The target was ribonuclease P protein component 1 from an unclassified Candidatus Bathyarchaeota.

Target sequence: MNITPFDITKNEFIGLDVRISKSHNKQLIGMSGRIIDETRNTLMLRQGSKMIRIPKDIVHLNMSIPFGKMIEVDGRSIVARPEDRIKMRVRRW

Starting binder: SEELRREVGLELRDLWEEAVESFERGEFKVYLSKETARELRDFFRSIPREMLSNPEVLRGFAIIFSLLPPGSPFRKRGFEALARLQ

Modelled complex:
Amino acid sequence: MNITPFDITKNEFIGLDVRISKSHNKQLIGMSGRIIDETRNTLMLRQGSKMIRIPKDIVHLNMSIPFGKMIEVDGRSIVARPEDRIKMRVRRW
Amino acid sequence: SEELRREVGLELRDLWEEAVESFERGEFKVYLSKETARELRDFFRSIPREMLSNPEVLRGFAIIFSLLPPGSPFRKRGFEALARLQ
């Protein structure tokens, strides 16, 4: 099957590569990985064979979006449950 | 369809420009810098109209509208437009 149109129920951050660019926890700065899971307040990153859970509200991330655009994201901007970020309007009133 | 995807892509681009103007006027608060918001506006403006139907571009819109807080009117409108593609 060719690339399908956007699936609105899919978590849009899963599979994105990120690098921590800022944090008051200096041990996190420079860590990078692929987002594999997400909760309201955390991201799970895969780093090779390791997985790290990162609180969203203490980091800034360099995040790749499609077509090679890199943006810096304040992790506080994505503190929300994944389902709350994408909604199925037809089934709700 | 590609025609519907292009229509949605055009709507999302215009909507993000509207959101940036509202943000610059101080009409809502987010953890997104004005510089990043303008950079994204300029990036999506640079995409040729015929490419706005590209699924990767539409995913890019989903990502940027997800940077707005839950309950934001622009976020709601953005995901309403995207929902037309399911």
């Amino acid at each position: 099957m060719n690339i399908t149109p956007f699936d609105i129920t899919k978590n849009e951050f899963i599979g994105l590569d990120v690098r921590i660019s800022k944090s008051h926890n200096k041990q996190l700065i420079g860590m990078s990985g692929r987002i594999i899971d997400e909760t309201r307040n955390t991201l799970m990153l895969r780093q090779g064979s390791k997985m790290i859970r990162i609180p969203k509200d203490i980091v800034h991330l360099n995040m790749s979006i499609p077509f090679g655009k890199m943006i810096e994201v304040d992790g506080r901007s994505i503190v929300a449950r994944p389902e709350d970020r994408i909604k199925m309007r037809v089934r709700r009133w | 369809s590609e025609e519907l995807r292009r229509e949605v892509g055009l709507e999302l681009r215009d909507l993000w420009e509207e959101a940036v103007e509202s943000f610059e006027r101080g009409e809502f608060k987010v953890y997104l810098s004005k510089e990043t918001a303008r950079e994204l506006r300029d990036f999506f403006r640079s995409i040729p109209r015929e490419m706005l139907s590209n699924p990767e571009v539409l995913r890019g819109f989903a990502i940027i509208f997800s940077l707005l807080p839950p309950g934001s009117p622009f976020r709601k409108r953005g995901f309403e437009a995207l929902a037309r593609l399911q």

All structures and effects on binding here were predicted from computer models, not measured.

## Mutant 1

L40→Y + I63→L replaced binder residues that rested against target I71 and target E12, L16 and I65, respectively. Predicted binding was much weaker than for the starting design, which remained the incumbent. The binder could not be placed reliably; both positions stayed hydrophobic, so shape may have mattered at one or both.

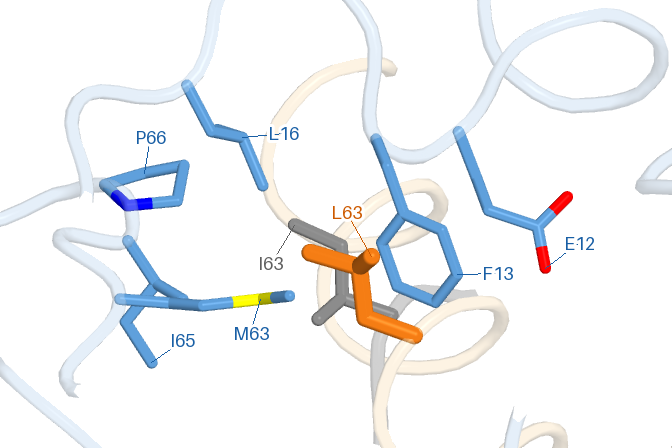
I63→L, with the old side chain gray, the new one orange, and target residues including E12, L16 and I65 blue. Dashes in these pictures mark polar contacts in a single prediction; some don't hold up in repeat predictions, and the text doesn't count them.

## Mutant 2

G60→A added a methyl group in binder helix 3, where glycine had only grazed target P66. The modelled interaction got stronger, and this became the incumbent. Alanine sat against the proline ring, probably filling a small gap and perhaps steadying the helix, although binder P55 lost contact with target P5.

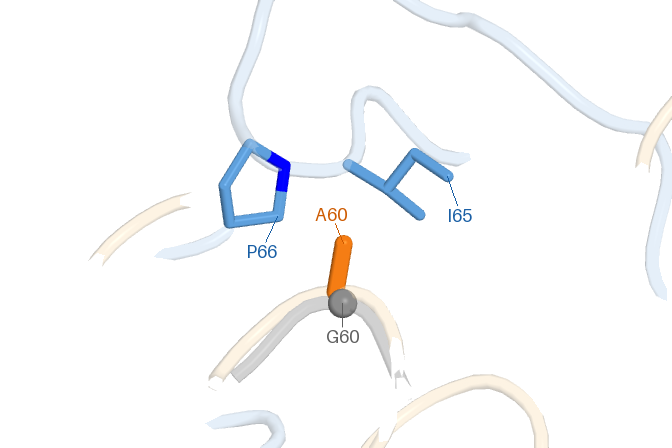
G60→A beside target I65 and P66.

## Mutant 3

E56→R reversed a helix 3 charge at the fringe of target P66 and F67. The change was predicted to be harmful and was dropped. Arginine did make fuller contact with P66, but its positive charge may have suited this rather basic target poorly.

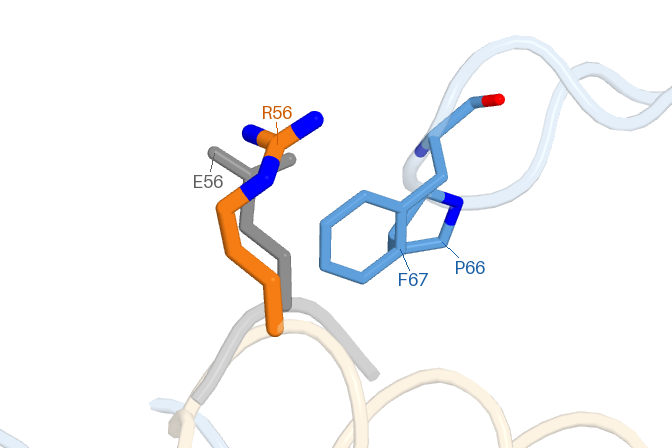
E56→R beside target P66 and F67.

## Mutant 4

Y31→D + E56→I + Q86→L altered a loop tyrosine lying on target D74, R76 and S77, a glutamate skimming target P66 and F67, and a terminal glutamine skimming target M1 and R92. By the model, this mutant was far less likely to bind. No dependable complex emerged, and the loss could not be assigned to one change.

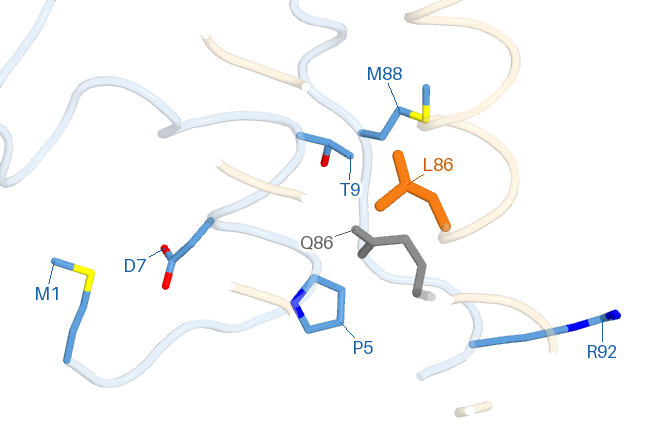
Q86→L with target residues including M1 and R92.

## Mutant 5

F79→M replaced a helix 4 ring that brushed target E12. Predicted binding was essentially unchanged, so the incumbent stayed. Methionine reached target R89, while binder E39 and L82 picked up target K69 and I8, respectively. Extra contacts alone were evidently not enough.

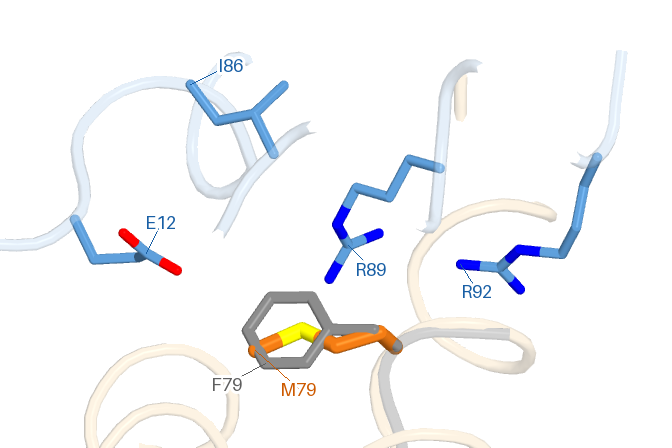
F79→M among target E12, I86, R89 and R92.

## Mutant 6

Next came F43→Y + P55→I + I63→K + L85→Y. Binder F43 had touched target F67 and K69, P55 target I3, and I63 a target patch of E12, F13, L16, I65 and P66; L85 had grazed target I8. The modelled interaction got much weaker, with no trustworthy placement. Putting lysine into that largely nonpolar patch was a plausible cause, though not an isolated one.

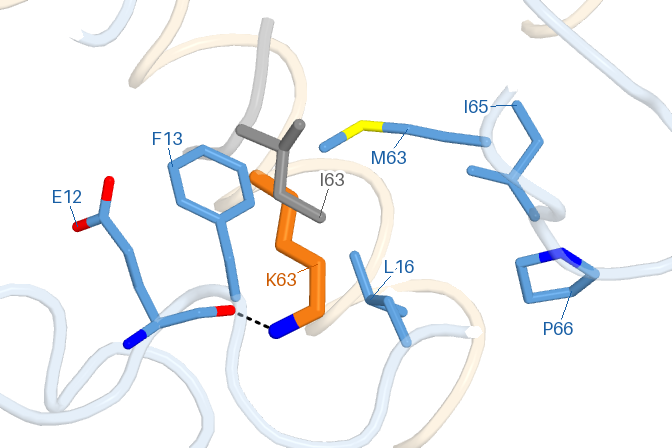
I63→K with target residues including F13, L16 and I65.

## Mutant 7

In R38→E + E56→K + F79→M, binder R38 had no lasting target contact, E56 skimmed target P66 and F67, and F79 skimmed target E12. Predicted binding was weaker. The binder shifted: M79 met target I86, but Y31 left target D74 and R76, and M51 left target F67. Since F79→M alone had seemed harmless, suspicion fell on the charge reversals, with E56→K echoing mutant 3.

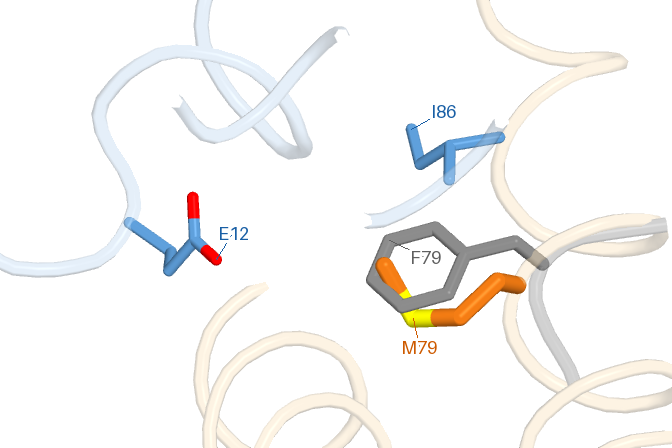
F79→M with target E12 and I86.

## Mutant 8

E17→D + F23→L + E56→D + S66→N changed two helix 1 residues off the interface, the glutamate near target P66 and F67, and a serine hydrogen-bonded to target E12. The set was predicted to be helpful and became the incumbent. Binder D56 settled against target P66 and F67, N66 traded the hydrogen bond for contact with target F13, and I64 and P70 gained target I65 and R85. Helix 3 probably sat more snugly, though no single change could be credited.

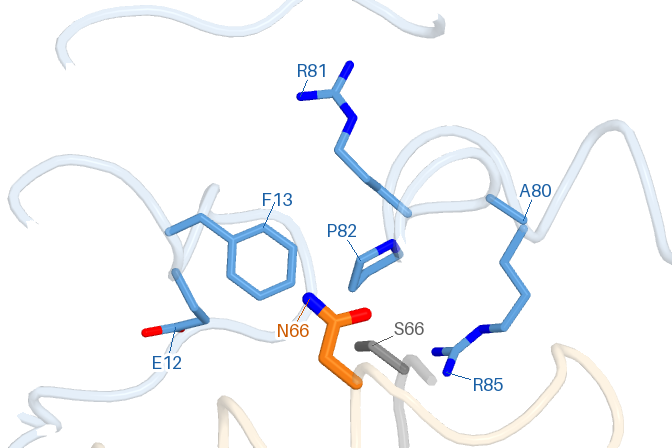
S66→N with target residues including E12, F13 and R85.

## Mutant 9

L52→F enlarged a binder loop residue with no persistent target contact. The modelled interaction hardly changed, and the incumbent stood. The ring found no partner either, which likely explained the indifference, although binder P70 slipped off target R85.

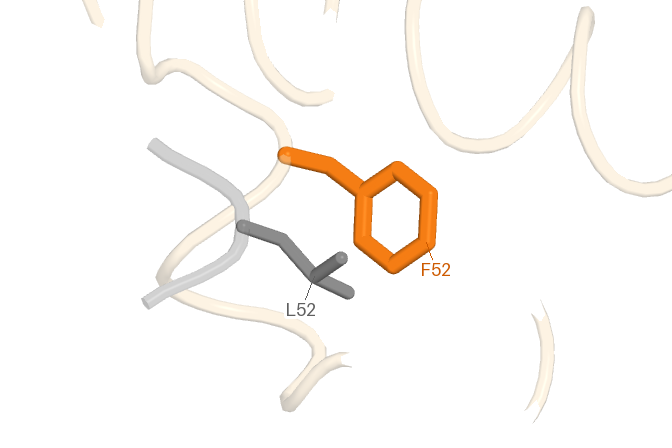
L52→F, with no target residue near enough to draw.

## Mutant 10

L67→D + L82→F replaced leucines that lay against target F13 and V73 and against target F6, respectively. The pair was predicted to be very harmful, and no reliable complex formed. The cost of burying a carboxylate against nonpolar side chains seemed the likeliest reason, but the larger ring at binder position 82 may have contributed.

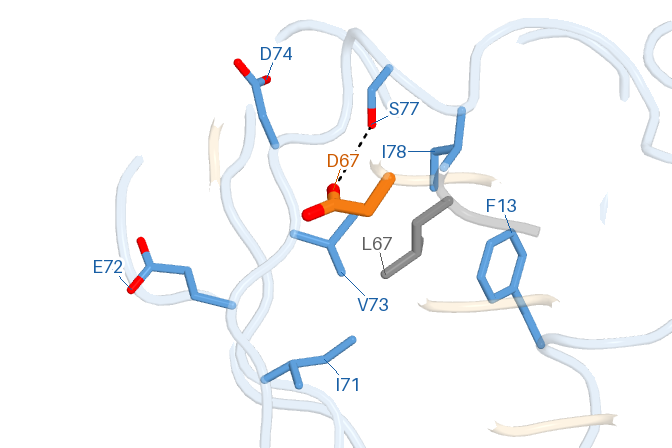
L67→D with target residues including F13 and V73.

## Mutant 11

F43→L + R59→Q + I63→M affected three well-connected binder residues. F43 touched target F67 and K69; R59 touched target P66 and hydrogen-bonded to the target backbone at E12 and I14; I63 nestled among target E12, F13, L16 and P66. Predicted binding was far weaker, leaving the binder's placement uncertain. Lost hydrogen bonds or poorer hydrophobic fit could each have been responsible.

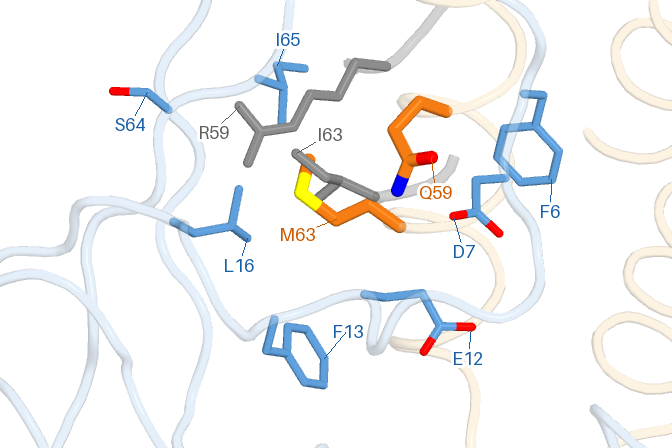
I63→M and R59→Q with target residues including E12, F13 and L16.

## Mutant 12

Y31→G + I64→A + F79→M replaced binder side chains touching target D74, R76 and S77, target I65, and target I8, in that order. Together they were predicted to be harmless, but were not carried forward. G31 only brushed target S77 and A64 lost its contact, while M79 met target I86 and binder T36 hydrogen-bonded to the target's E72 backbone. Either the lost contacts mattered little or the new ones compensated.

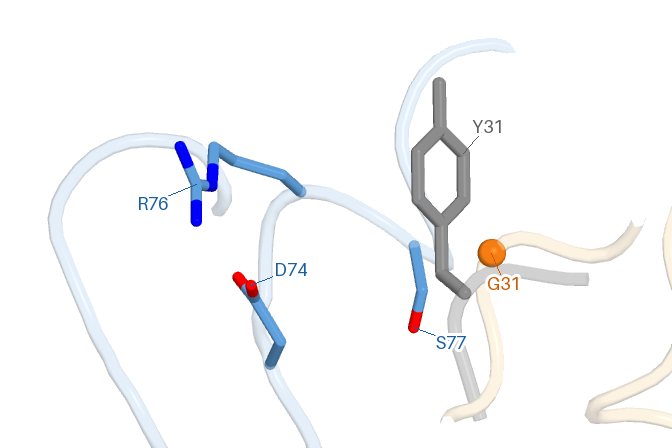
Y31→G beside target D74, R76 and S77.

## Mutant 13

In T36→N + F43→L + L58→A + R75→Y, binder T36 had touched target I71, F43 target F67 and K69, L58 target F6, and R75 the similarly charged target R85. By the model, binding became much less likely. N36 kept its contact, but the binder shifted, L43 lost target K69, A58 merely grazed target I8, and Y75 had no steady partner. Binder M51 and N54 also left target F67, suggesting that the smaller hydrophobic side chains had loosened the fit.

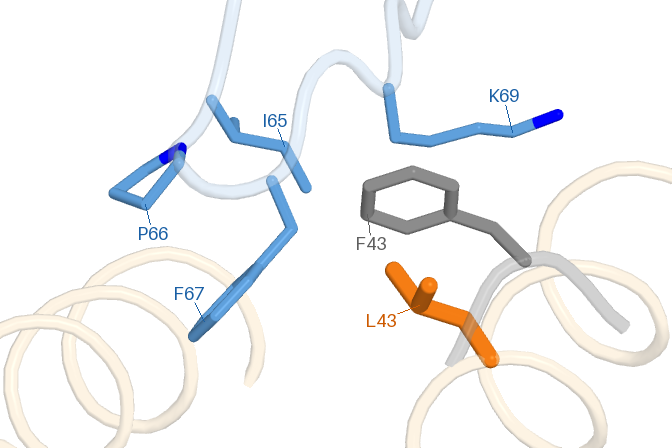
F43→L beside target I65, P66, F67 and K69.

## Mutant 14

Y31→F + F43→L + I64→T revisited the binder's contacts with target D74, R76 and S77, target F67 and K69, and target I65. The modelled interaction got weaker. F31 kept the tyrosine's partners, but the binder moved, T64 disengaged, and L43, M51 and N54 all lost target F67. F43→L had now accompanied three losses, which implicated the ring without isolating it.

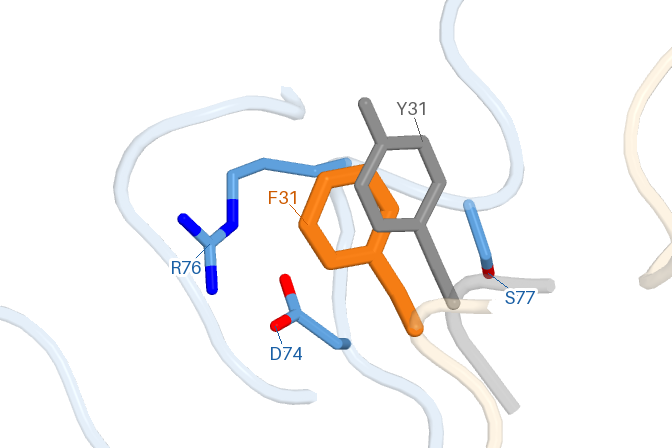
Y31→F beside target D74, R76 and S77.

## Mutant 15

L85→M changed a helix 4 residue resting on target F6. Predicted binding stayed about the same, and the incumbent was retained. The binder shifted, its Q86 gaining target I8 and its P70 losing target R85. Methionine still touched F6, so either nonpolar side chain apparently served.

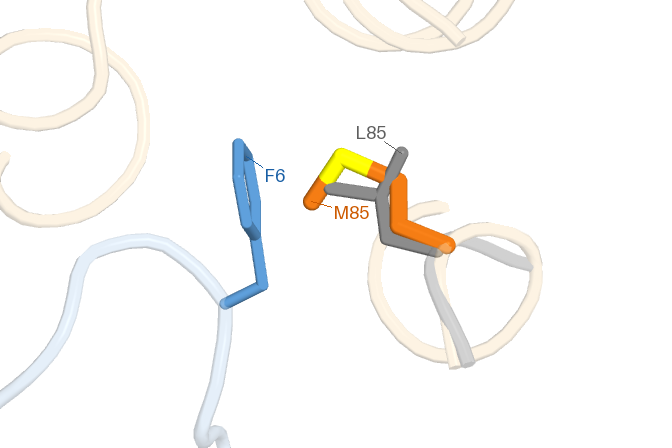
L85→M beside target F6, with the old binder laid onto the new pose.

## Mutant 16

M51→Q + R75→Y replaced a loop methionine on target F67 and the arginine next to target R85. This mutant was more likely to bind, by the model, and became the incumbent. Q51 kept the F67 contact, while Y75 made no steady one. Binder T36 gained a hydrogen bond to the target's E72 backbone and Q86 reached target I8, though R59 lost its bond to target I14. Relief of charge repulsion may have helped, although R75→Y had not rescued mutant 13.

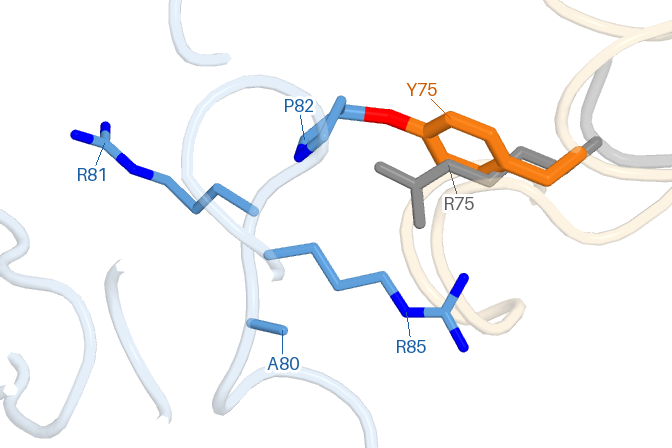
R75→Y near target A80, R81, P82 and R85.

## Mutant 17

E39→L + I47→A + A60→H + Q86→R altered the binder's salt bridge to target K69 and its contacts with target F67, P66 and I8, respectively. Predicted binding was much weaker, with no credible arrangement to inspect. Histidine may have been too large for the space alanine filled, but losing the salt bridge or the isoleucine, or adding positive charge, could also have hurt.

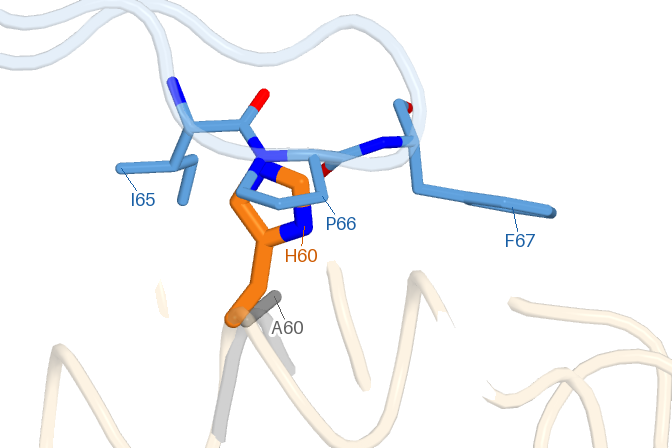
A60→H near target I65, P66 and F67, with the mutant laid onto the earlier design's pose.

## Mutant 18

I63→W put a bulky ring where isoleucine had met target E12, F13, L16 and P66. This single change was predicted to be very harmful. Tryptophan added target N11, M63 and I65 as neighbours, but the binder shifted: T36 lost its hydrogen bond, Q51 left target F67, and D56 left target P66. The ring probably levered the rest of the interface out of register.

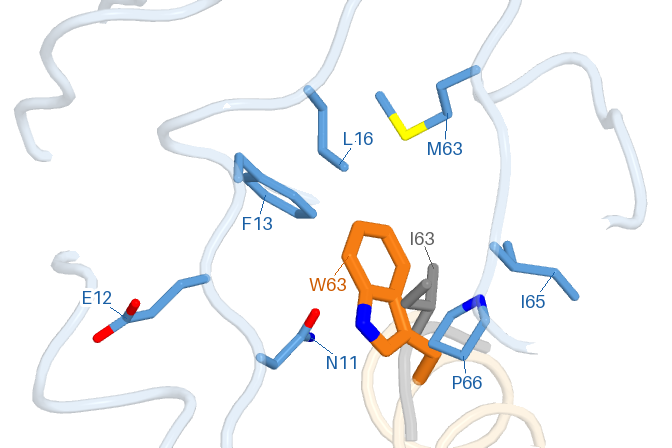
I63→W with target residues including N11, F13, L16 and M63.

## Mutant 19

R25→S + V30→T + P73→K changed binder residues in helix 1, a loop and helix 4, none in steady contact with the target. The modelled interaction got stronger, and all three were kept. The new residues also stayed off the target, while binder N66 gained target E12. The contacts did not really explain the improvement.

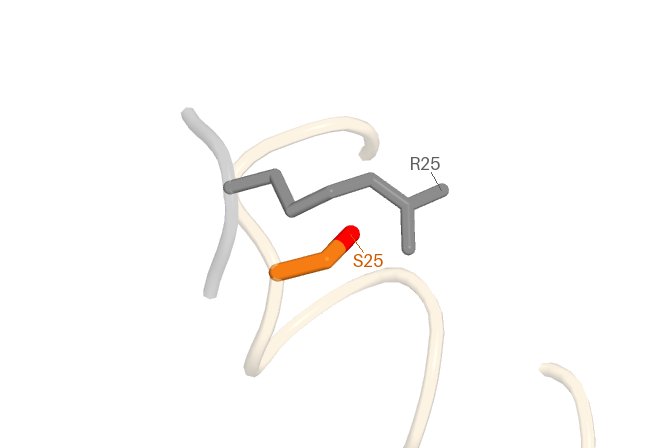
R25→S, with no target residue near enough to draw.

## The final design and what the predictions favored

Mutant 19 was the best overall, with much stronger predicted binding than the start. It carried E17→D + F23→L + R25→S + V30→T + M51→Q + E56→D + G60→A + S66→N + P73→K + R75→Y.

Final binder: SEELRREVGLELRDLWDEAVESLESGEFKTYLSKETARELRDFFRSIPREQLSNPDVLRAFAIIFNLLPPGSKFYKRGFEALARLQ

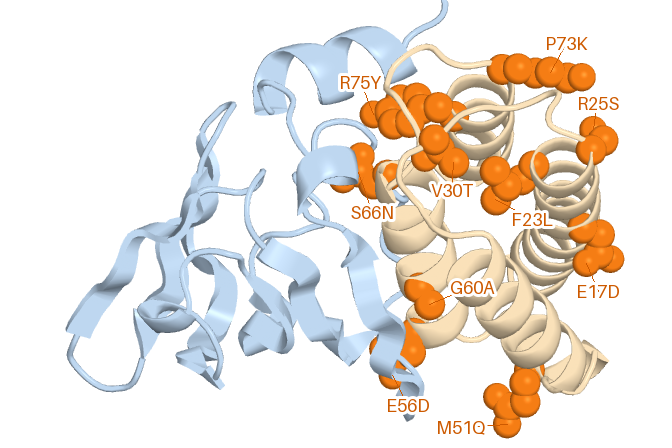
The final complex, with the target pale blue, the binder pale orange, and side chains that differ from the start as orange spheres.

The predictions favored a closely fitted helix 3 across the target's nonpolar surface. That meant alanine at binder position 60 against target P66, the only gain isolated to one change; isoleucine at 63 against target E12, L16 and P66; and leucine at 67 against target F13, M63 and V73. Alongside, binder F43, I47, Q51, N54, D56 and V57 surrounded target F67, and binder E39 paired with target K69. Phenylalanine at 43 and an acidic residue at 56 seemed preferred. So did an uncharged residue at 75: in the final model, binder Y75 hydrogen-bonded to target R89 and the R85 backbone, although those contacts had not been steady when it was introduced.

The predictions disfavored tryptophan at binder position 63 and positive charge at 56. Less certainly, because the changes came in groups, they also argued against other replacements for I63 or F43, charge at 67, and a large side chain at 60.